# Nanobody variants against the small chain of ribulose bisphosphate carboxylase

The nanobody covers a patch of bacterial ribulose bisphosphate carboxylase small chain where a helix, a strand and a loop near the N-terminus meet. All structures and binding effects here are computational predictions, not measurements.

Target: MELRTVQQGTFAFLPPLTDEQIRDQLQWILDQGYVVSVEYTDDPSPRNLFWRMWGLPMFDVKDAAAVWLEFEACRKAFPDQYIKINGYDPIRQGQAVSFVAHWPDAGR

Starting nanobody: QVQLQESGGGLVQPGGSLRLSCAASGFTFNNSWMSWVRQAPGEGREWVSTILVPGGSKEYADSVKGRFTIARDNVKNTLYLLMDSLKSDDTAVYYCARVDASIGEFVYWGQGTQVTVSS

A model of the two together, with the target as the first chain:
Amino acid sequence: MELRTVQQGTFAFLPPLTDEQIRDQLQWILDQGYVVSVEYTDDPSPRNLFWRMWGLPMFDVKDAAAVWLEFEACRKAFPDQYIKINGYDPIRQGQAVSFVAHWPDAGR
Amino acid sequence: QVQLQESGGGLVQPGGSLRLSCAASGFTFNNSWMSWVRQAPGEGREWVSTILVPGGSKEYADSVKGRFTIARDNVKNTLYLLMDSLKSDDTAVYYCARVDASIGEFVYWGQGTQVTVSS
């Protein structure tokens, strides 16, 4: 079987990201001046263009710990779903980064 | 246009070391997760390592953990793989790949560089 996966954002080849790794990515996004948002879905297919928003985009939130708490709350509420973190660049007025930070544990 | 150019492969004895490089152009390197993937003769492609942005967060396949180190130079737009304690089953073509972190796929590949570990 090829390494290519059909599941978006699952990284079937990659171990789950650690909390430290996710915090580091959040800090990096904030350091770029991006606005963080959190989305979730039970359907990670590339055809699914509309993930559900967890709360609102975190305009004017610059504290990585505050952003982490919102991500963790989403993961606690939807542990069996895929959770994506987005960074919006307010200067260029577009999404600058996006990554799936949590995916269901298939072994559990 | 996206270009990924691997180099640094070669023939090495078991226990030896190599450093692979991947020169990147045509995209915003310092926003991209980058990976090394390898393909041994007659095998499918095997994920080796991924480095996140800006470069402190790294992951490795169990088969290489403790022996390989992934690194990036965001000024030179270059990805590295430092390979130590090489074994015969590390023999493969090694590819540099850009990851689209929002869909979990390798979206661009280099041409690969051959690593051969043989006595």

Numbering is sequential along each chain, not an antibody scheme. Residues belong to the binder unless marked as the target's.

CDR1 and CDR2 initially face target helix residues Q21, Q25 and W28. In CDR3, A101 and S102 form backbone hydrogen bonds with target strand residues V100 and S98, while F106 joins framework W47 against target loop residue F13. Each candidate is compared with the parent sequence, the best design so far.

## L52->V

L52->V in CDR2 is predicted to destabilize the complex greatly. Leucine rests against target Q25, whereas the valine variant cannot be placed reliably. Branching next to the backbone may suit this position poorly.

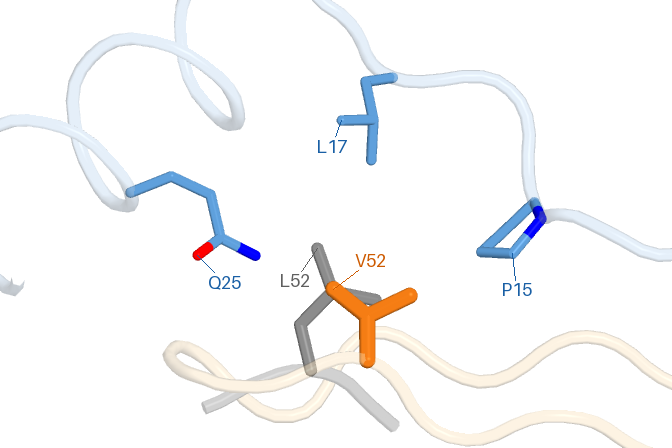
L52->V near target P15, L17 and Q25, with the old side chain gray, the new one orange and target residues blue. Each close-up shows one of several predicted models, with close polar atoms joined by dashes; the discussion ignores those that don't recur across predictions.

## A101->I + I103->R

The predicted effect of A101->I + I103->R is strongly negative. In the parent sequence, these CDR3 residues touch target F99 and Q8 and bond to the backbone of target V100 and G9. No dependable arrangement emerges afterwards, and either mutation could be responsible.

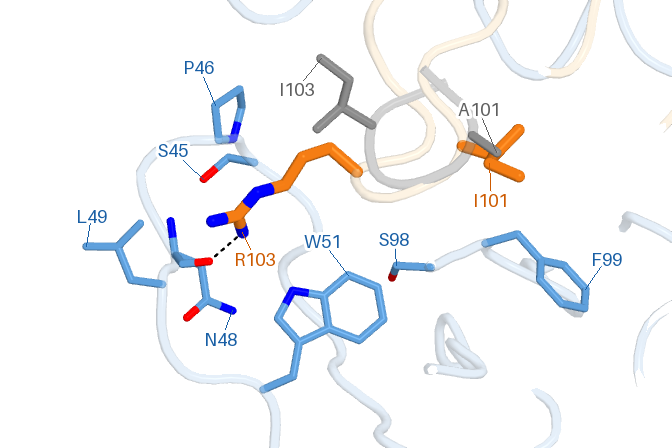
A101->I + I103->R with target P46, W51, S98 and F99.

## T50->S + D100->N + S102->R

T50->S + D100->N + S102->R scores far below the parent sequence. T50 grazes target F13 and L14, D100 has no consistent partner, and S102 pairs with target S98. The candidate's placement is uncertain, leaving the cause unresolved.

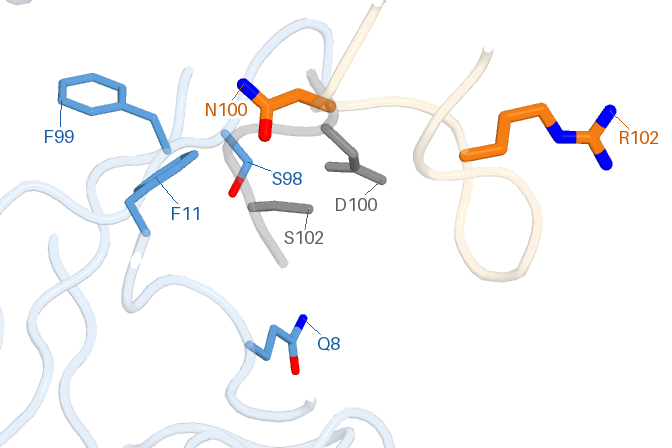
D100->N + S102->R overlaid on the earlier pose, near target Q8, F11, S98 and F99.

## L52->G

L52->G scores about level with the parent sequence, which is retained. Glycine gives up target Q25 and only brushes target P15. V53 and P54 lose their packing with target W28, and E59 its hydrogen bond to target Q21. New contacts may compensate: T50 bonds to the backbone of target F13, V53 lies against target Q25, and S57 meets target P15.

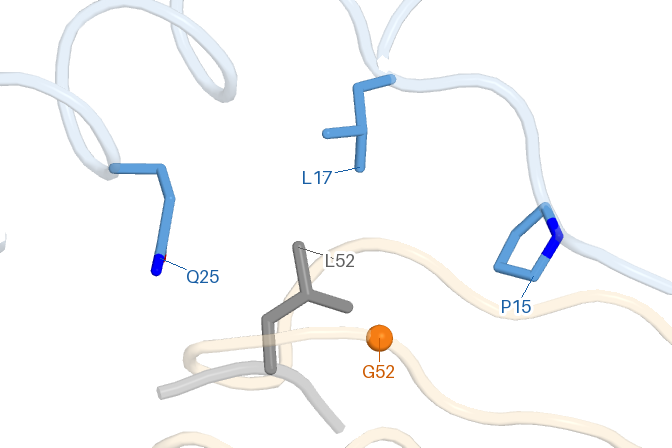
L52->G beside target P15, L17 and Q25.

## L52->P + P54->K

L52->P + P54->K is predicted to destabilize the complex severely. The original residues touch target Q25 and W28, but the candidate finds no convincing orientation. Relocating a rigid proline might distort CDR2, though the added charge could also matter.

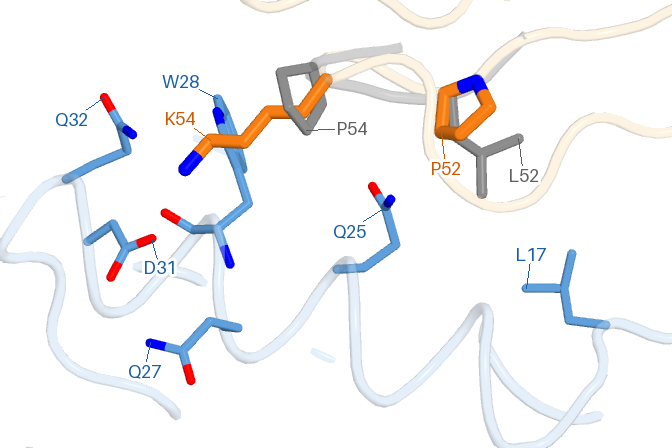
L52->P + P54->K superimposed on the earlier pose, with target Q25, W28 and D31.

## L52->I + E105->D

For L52->I + E105->D, the predicted effect is negative. L52 contacts target Q25, E105 has no regular partner, and the new contacts cannot be assigned. Isoleucine shares valine's beta branching, which suggests a common problem, although the second mutation prevents a firm attribution.

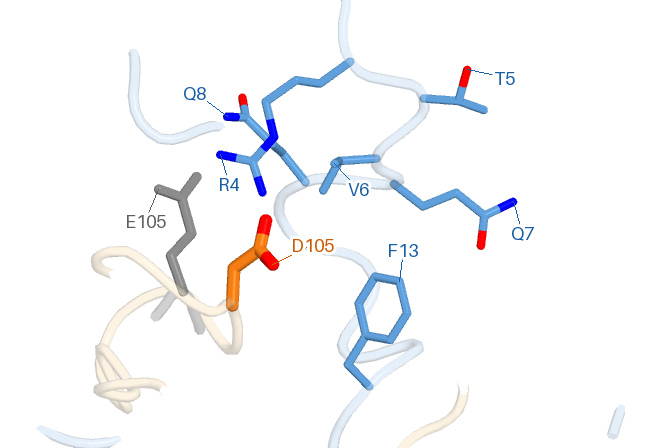
E105->D near target R4, V6, Q8 and F13.

## N30->M + V53->L + F106->Y

N30->M + V53->L + F106->Y scores above the parent sequence and replaces it. M30 settles against target W28, which asparagine hardly reaches. L53 keeps the contacts with target Q25 and W28 and adds target V97. Y106 stays on target F13, and E105 meets target V6. Longer nonpolar side chains plausibly cover the hydrophobic patch better, but no mutation is isolated.

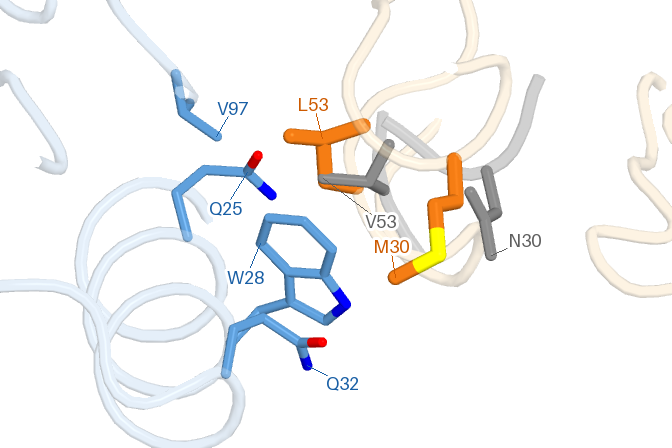
N30->M + V53->L with target Q25, W28, Q32 and V97.

## E105->V

E105->V has a large negative predicted effect. Glutamate lies against target V6, while valine merely skims target T10, and E59 loses target L14. This CDR3 position may need glutamate's reach or polarity.

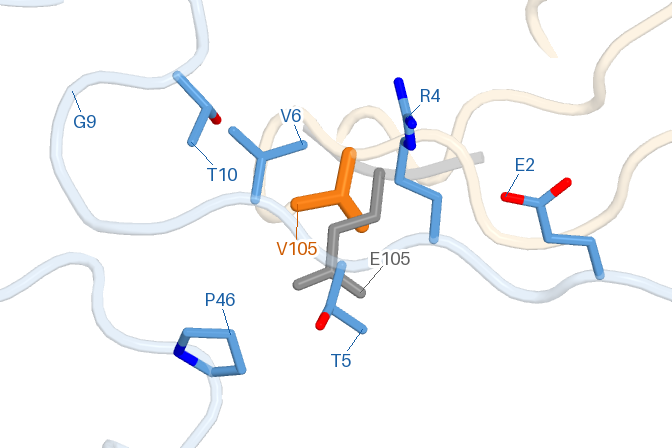
E105->V among target R4, V6 and T10.

## S102->R

Alone, S102->R scores far below the parent sequence. Both residues contact target S98, but W33 separates from target L17. That modest change explains little, although arginine's bulk, or its charge near target K84, could be unfavorable.

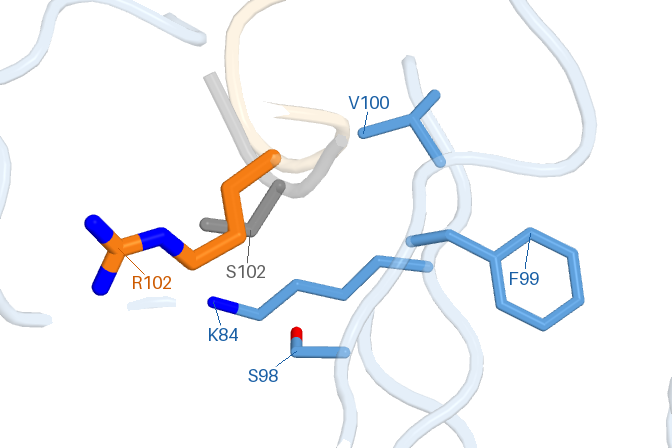
S102->R beside target K84, S98, F99 and V100.

## A101->I

A101->I by itself is predicted to destabilize the complex sharply. Alanine sits against target F99 while bonding to the backbone of target V100, and the isoleucine variant yields no trustworthy pose. Such close backbone pairing probably leaves little room for a bulky side chain.

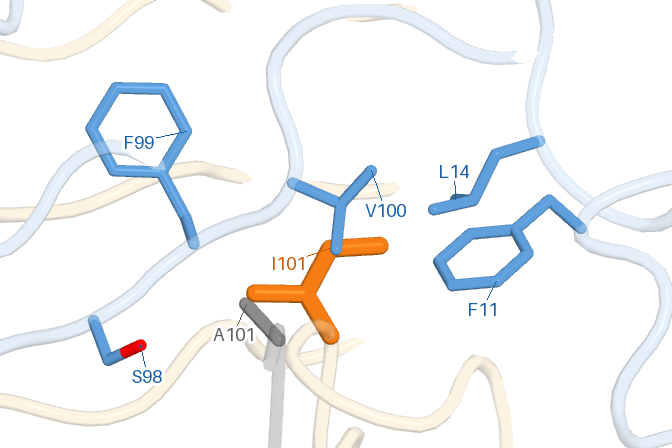
A101->I with target F11, L14, F99 and V100.

## L52->Y + Y106->F

L52->Y + Y106->F is predicted to stabilize the complex, and both mutations carry forward. Y52 spans target L17, Q21 and Q25, where leucine reaches only the last, and the restored F106 remains on target F13. The binder shifts: W33 and S57 gain hydrogen bonds to target Q25 and D24, respectively, while L53 loses its bond to target Q25 and E59 leaves target L14. Tyrosine's broad ring may help, though its share cannot be separated.

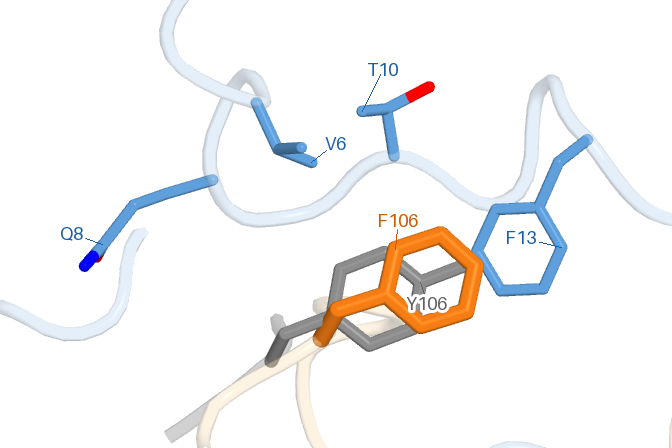
Y106->F near target V6, Q8, T10 and F13.

## P54->G

The predicted effect of P54->G is positive, making this candidate the parent sequence. Glycine surrenders most of proline's contact with target W28, but L53 regains its backbone bond to target Q25 and its packing with target V97. N31 trades a hydrogen bond to target A96 for packing against it. A more flexible CDR2 may let L53 seat better.

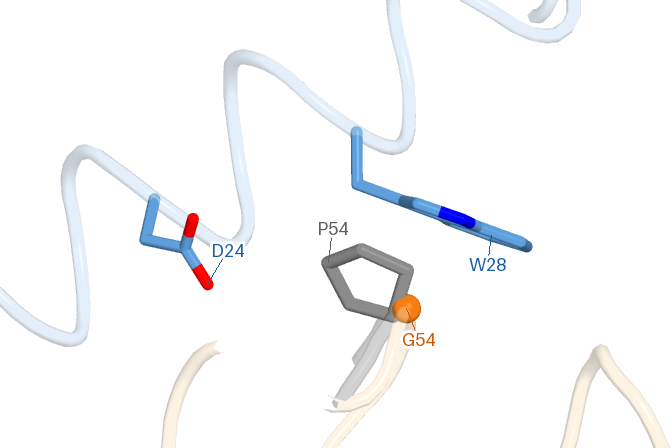
P54->G beside target D24 and W28.

## N31->Y + G54->F + G104->F

N31->Y + G54->F + G104->F scores far below the parent sequence. N31 hydrogen bonds to target Y34, while G54 and G104 lightly touch target W28 and the target's N-terminal loop. With the added rings, the binder has no well-defined placement, perhaps because of crowding or lost flexibility.

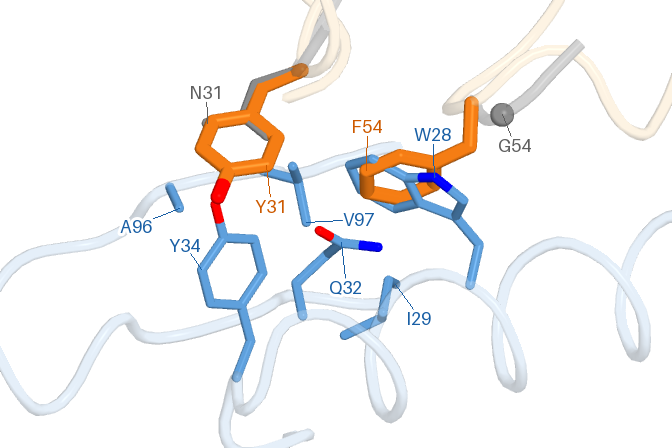
N31->Y + G54->F laid over the earlier pose, near target W28, Y34, A96 and V97.

## M30->I + S57->Y + G104->T

The predicted effect of M30->I + S57->Y + G104->T is strongly negative. I30 largely withdraws from target W28. Y57 touches target E20, Q21 and D24 but lacks serine's hydrogen bond to the last. T104 gains a backbone bond to target F11 and contact with target V100, while the binder shifts and F106 exchanges target F13 for target P46. The new contacts apparently cannot replace the old.

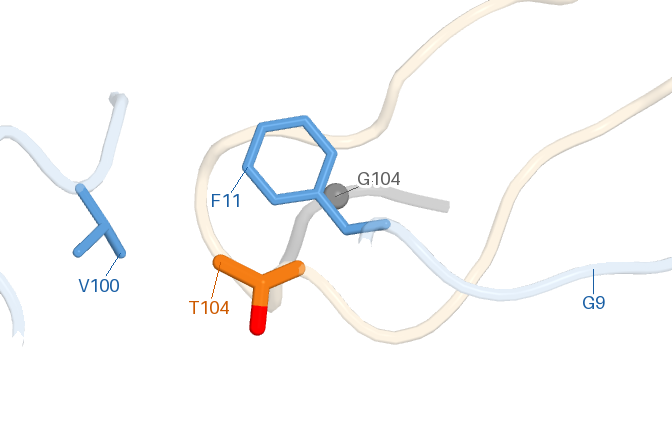
G104->T with target G9, F11 and V100.

## W33->M

W33->M in CDR1 is predicted to destabilize the complex. Tryptophan bridges target L14, L17 and F99 and hydrogen bonds to target Q25, whereas methionine retains only target F99. The site seems to favor the indole's combination of a wide surface and a hydrogen bond donor.

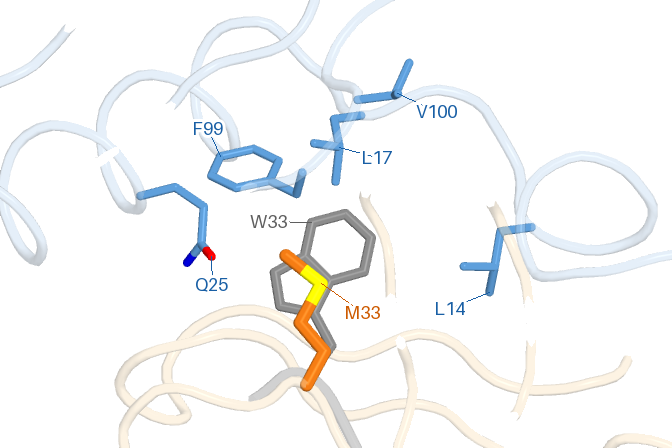
W33->M among target L14, L17, Q25 and F99.

## N31->T + Y52->L + E59->Y

N31->T + Y52->L + E59->Y scores below the parent sequence. T31 reaches target W28 but loses target A96 and the hydrogen bond to target Y34. L52 drops target L17, and S57 leaves target Q21. Y59 preserves glutamate's contacts and adds target L14, seemingly too little to offset the losses.

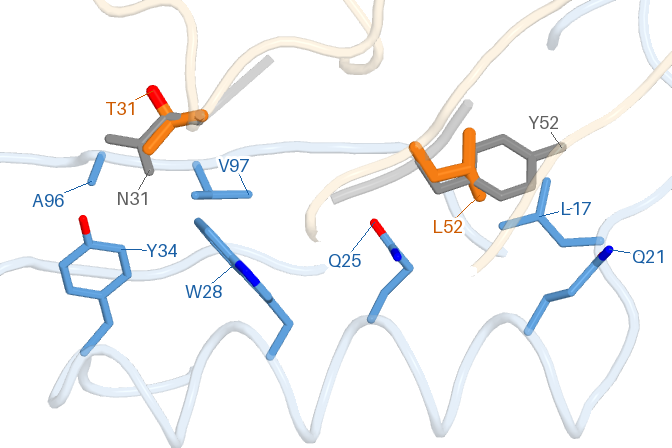
N31->T + Y52->L with target L17, Q25, W28 and Y34.

## I103->R

I103->R is predicted to be roughly neutral and is not kept. Either side chain rests on target P46, although Y52 loses target L17. This tolerance suggests that A101->I is the main liability in their earlier pairing.

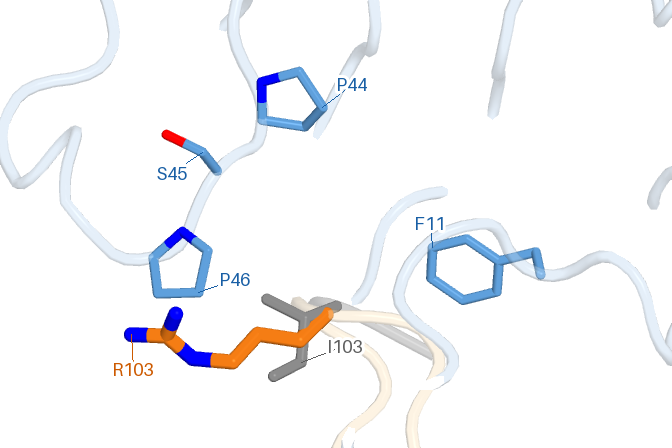
I103->R near target F11, P44, S45 and P46.

## N31->M + S102->N + F106->W

N31->M + S102->N + F106->W scores on a par with the parent sequence, which stays. M31 gains target W28 and Q32 but loses target A96 and the bond to target Y34. N102 still hydrogen bonds to target S98, though no longer backbone to backbone, and W106 keeps target F13. W33 adds target F11, and Y52 target L14. Gains and losses may cancel.

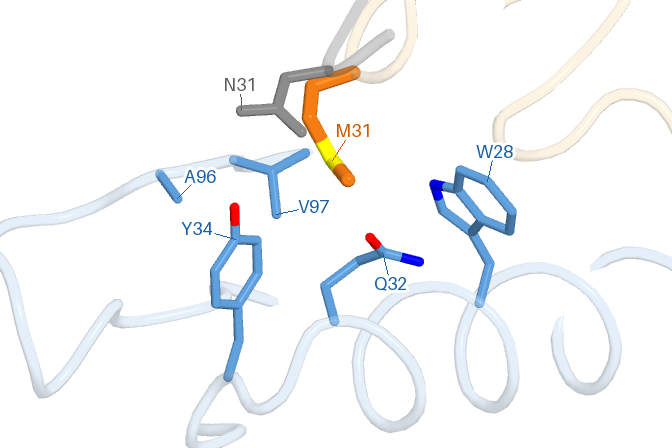
N31->M beside target W28, Q32, Y34 and V97.

## N30->M + L52->Y + V53->L + P54->G

The best design overall carries N30->M + L52->Y + V53->L + P54->G. It scores far above the starting nanobody, and its interface is predicted with confidence.

Final nanobody: QVQLQESGGGLVQPGGSLRLSCAASGFTFMNSWMSWVRQAPGEGREWVSTIYLGGGSKEYADSVKGRFTIARDNVKNTLYLLMDSLKSDDTAVYYCARVDASIGEFVYWGQGTQVTVSS

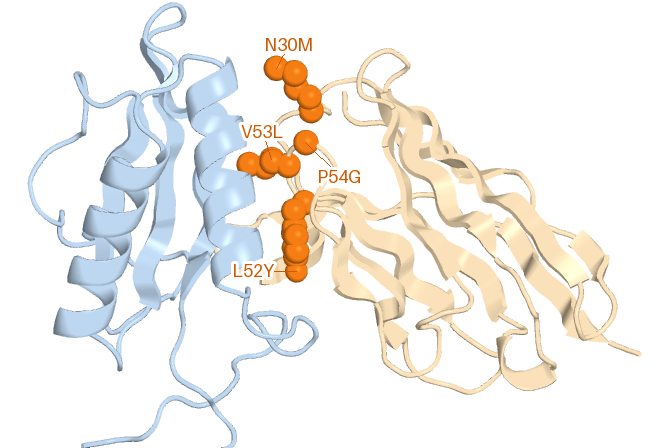
The whole final complex, with the target pale blue, the binder pale orange and side chains that differ from the start as orange spheres.

## What this target wants from a binder

Along the target helix, the predictions favor long nonpolar side chains, M30 and L53, around target W28, and broad aromatics, W33 and Y52, by target L17 and Q25. Glycine is preferred to proline at position 54. Polar N31, S57 and E59 supply hydrogen bonds to target Y34, D24 and Q21.

At the target strand, small A101 and S102 are favored for backbone pairing. Target F13 is covered by W47 and an aromatic at position 106, while position 103 accepts isoleucine or arginine.

The predictions argue against beta branching at binder position 52, isoleucine at 101, arginine at 102, valine at 105 and methionine at 33. Candidates that enlarge G104 also fare badly, although always alongside other mutations.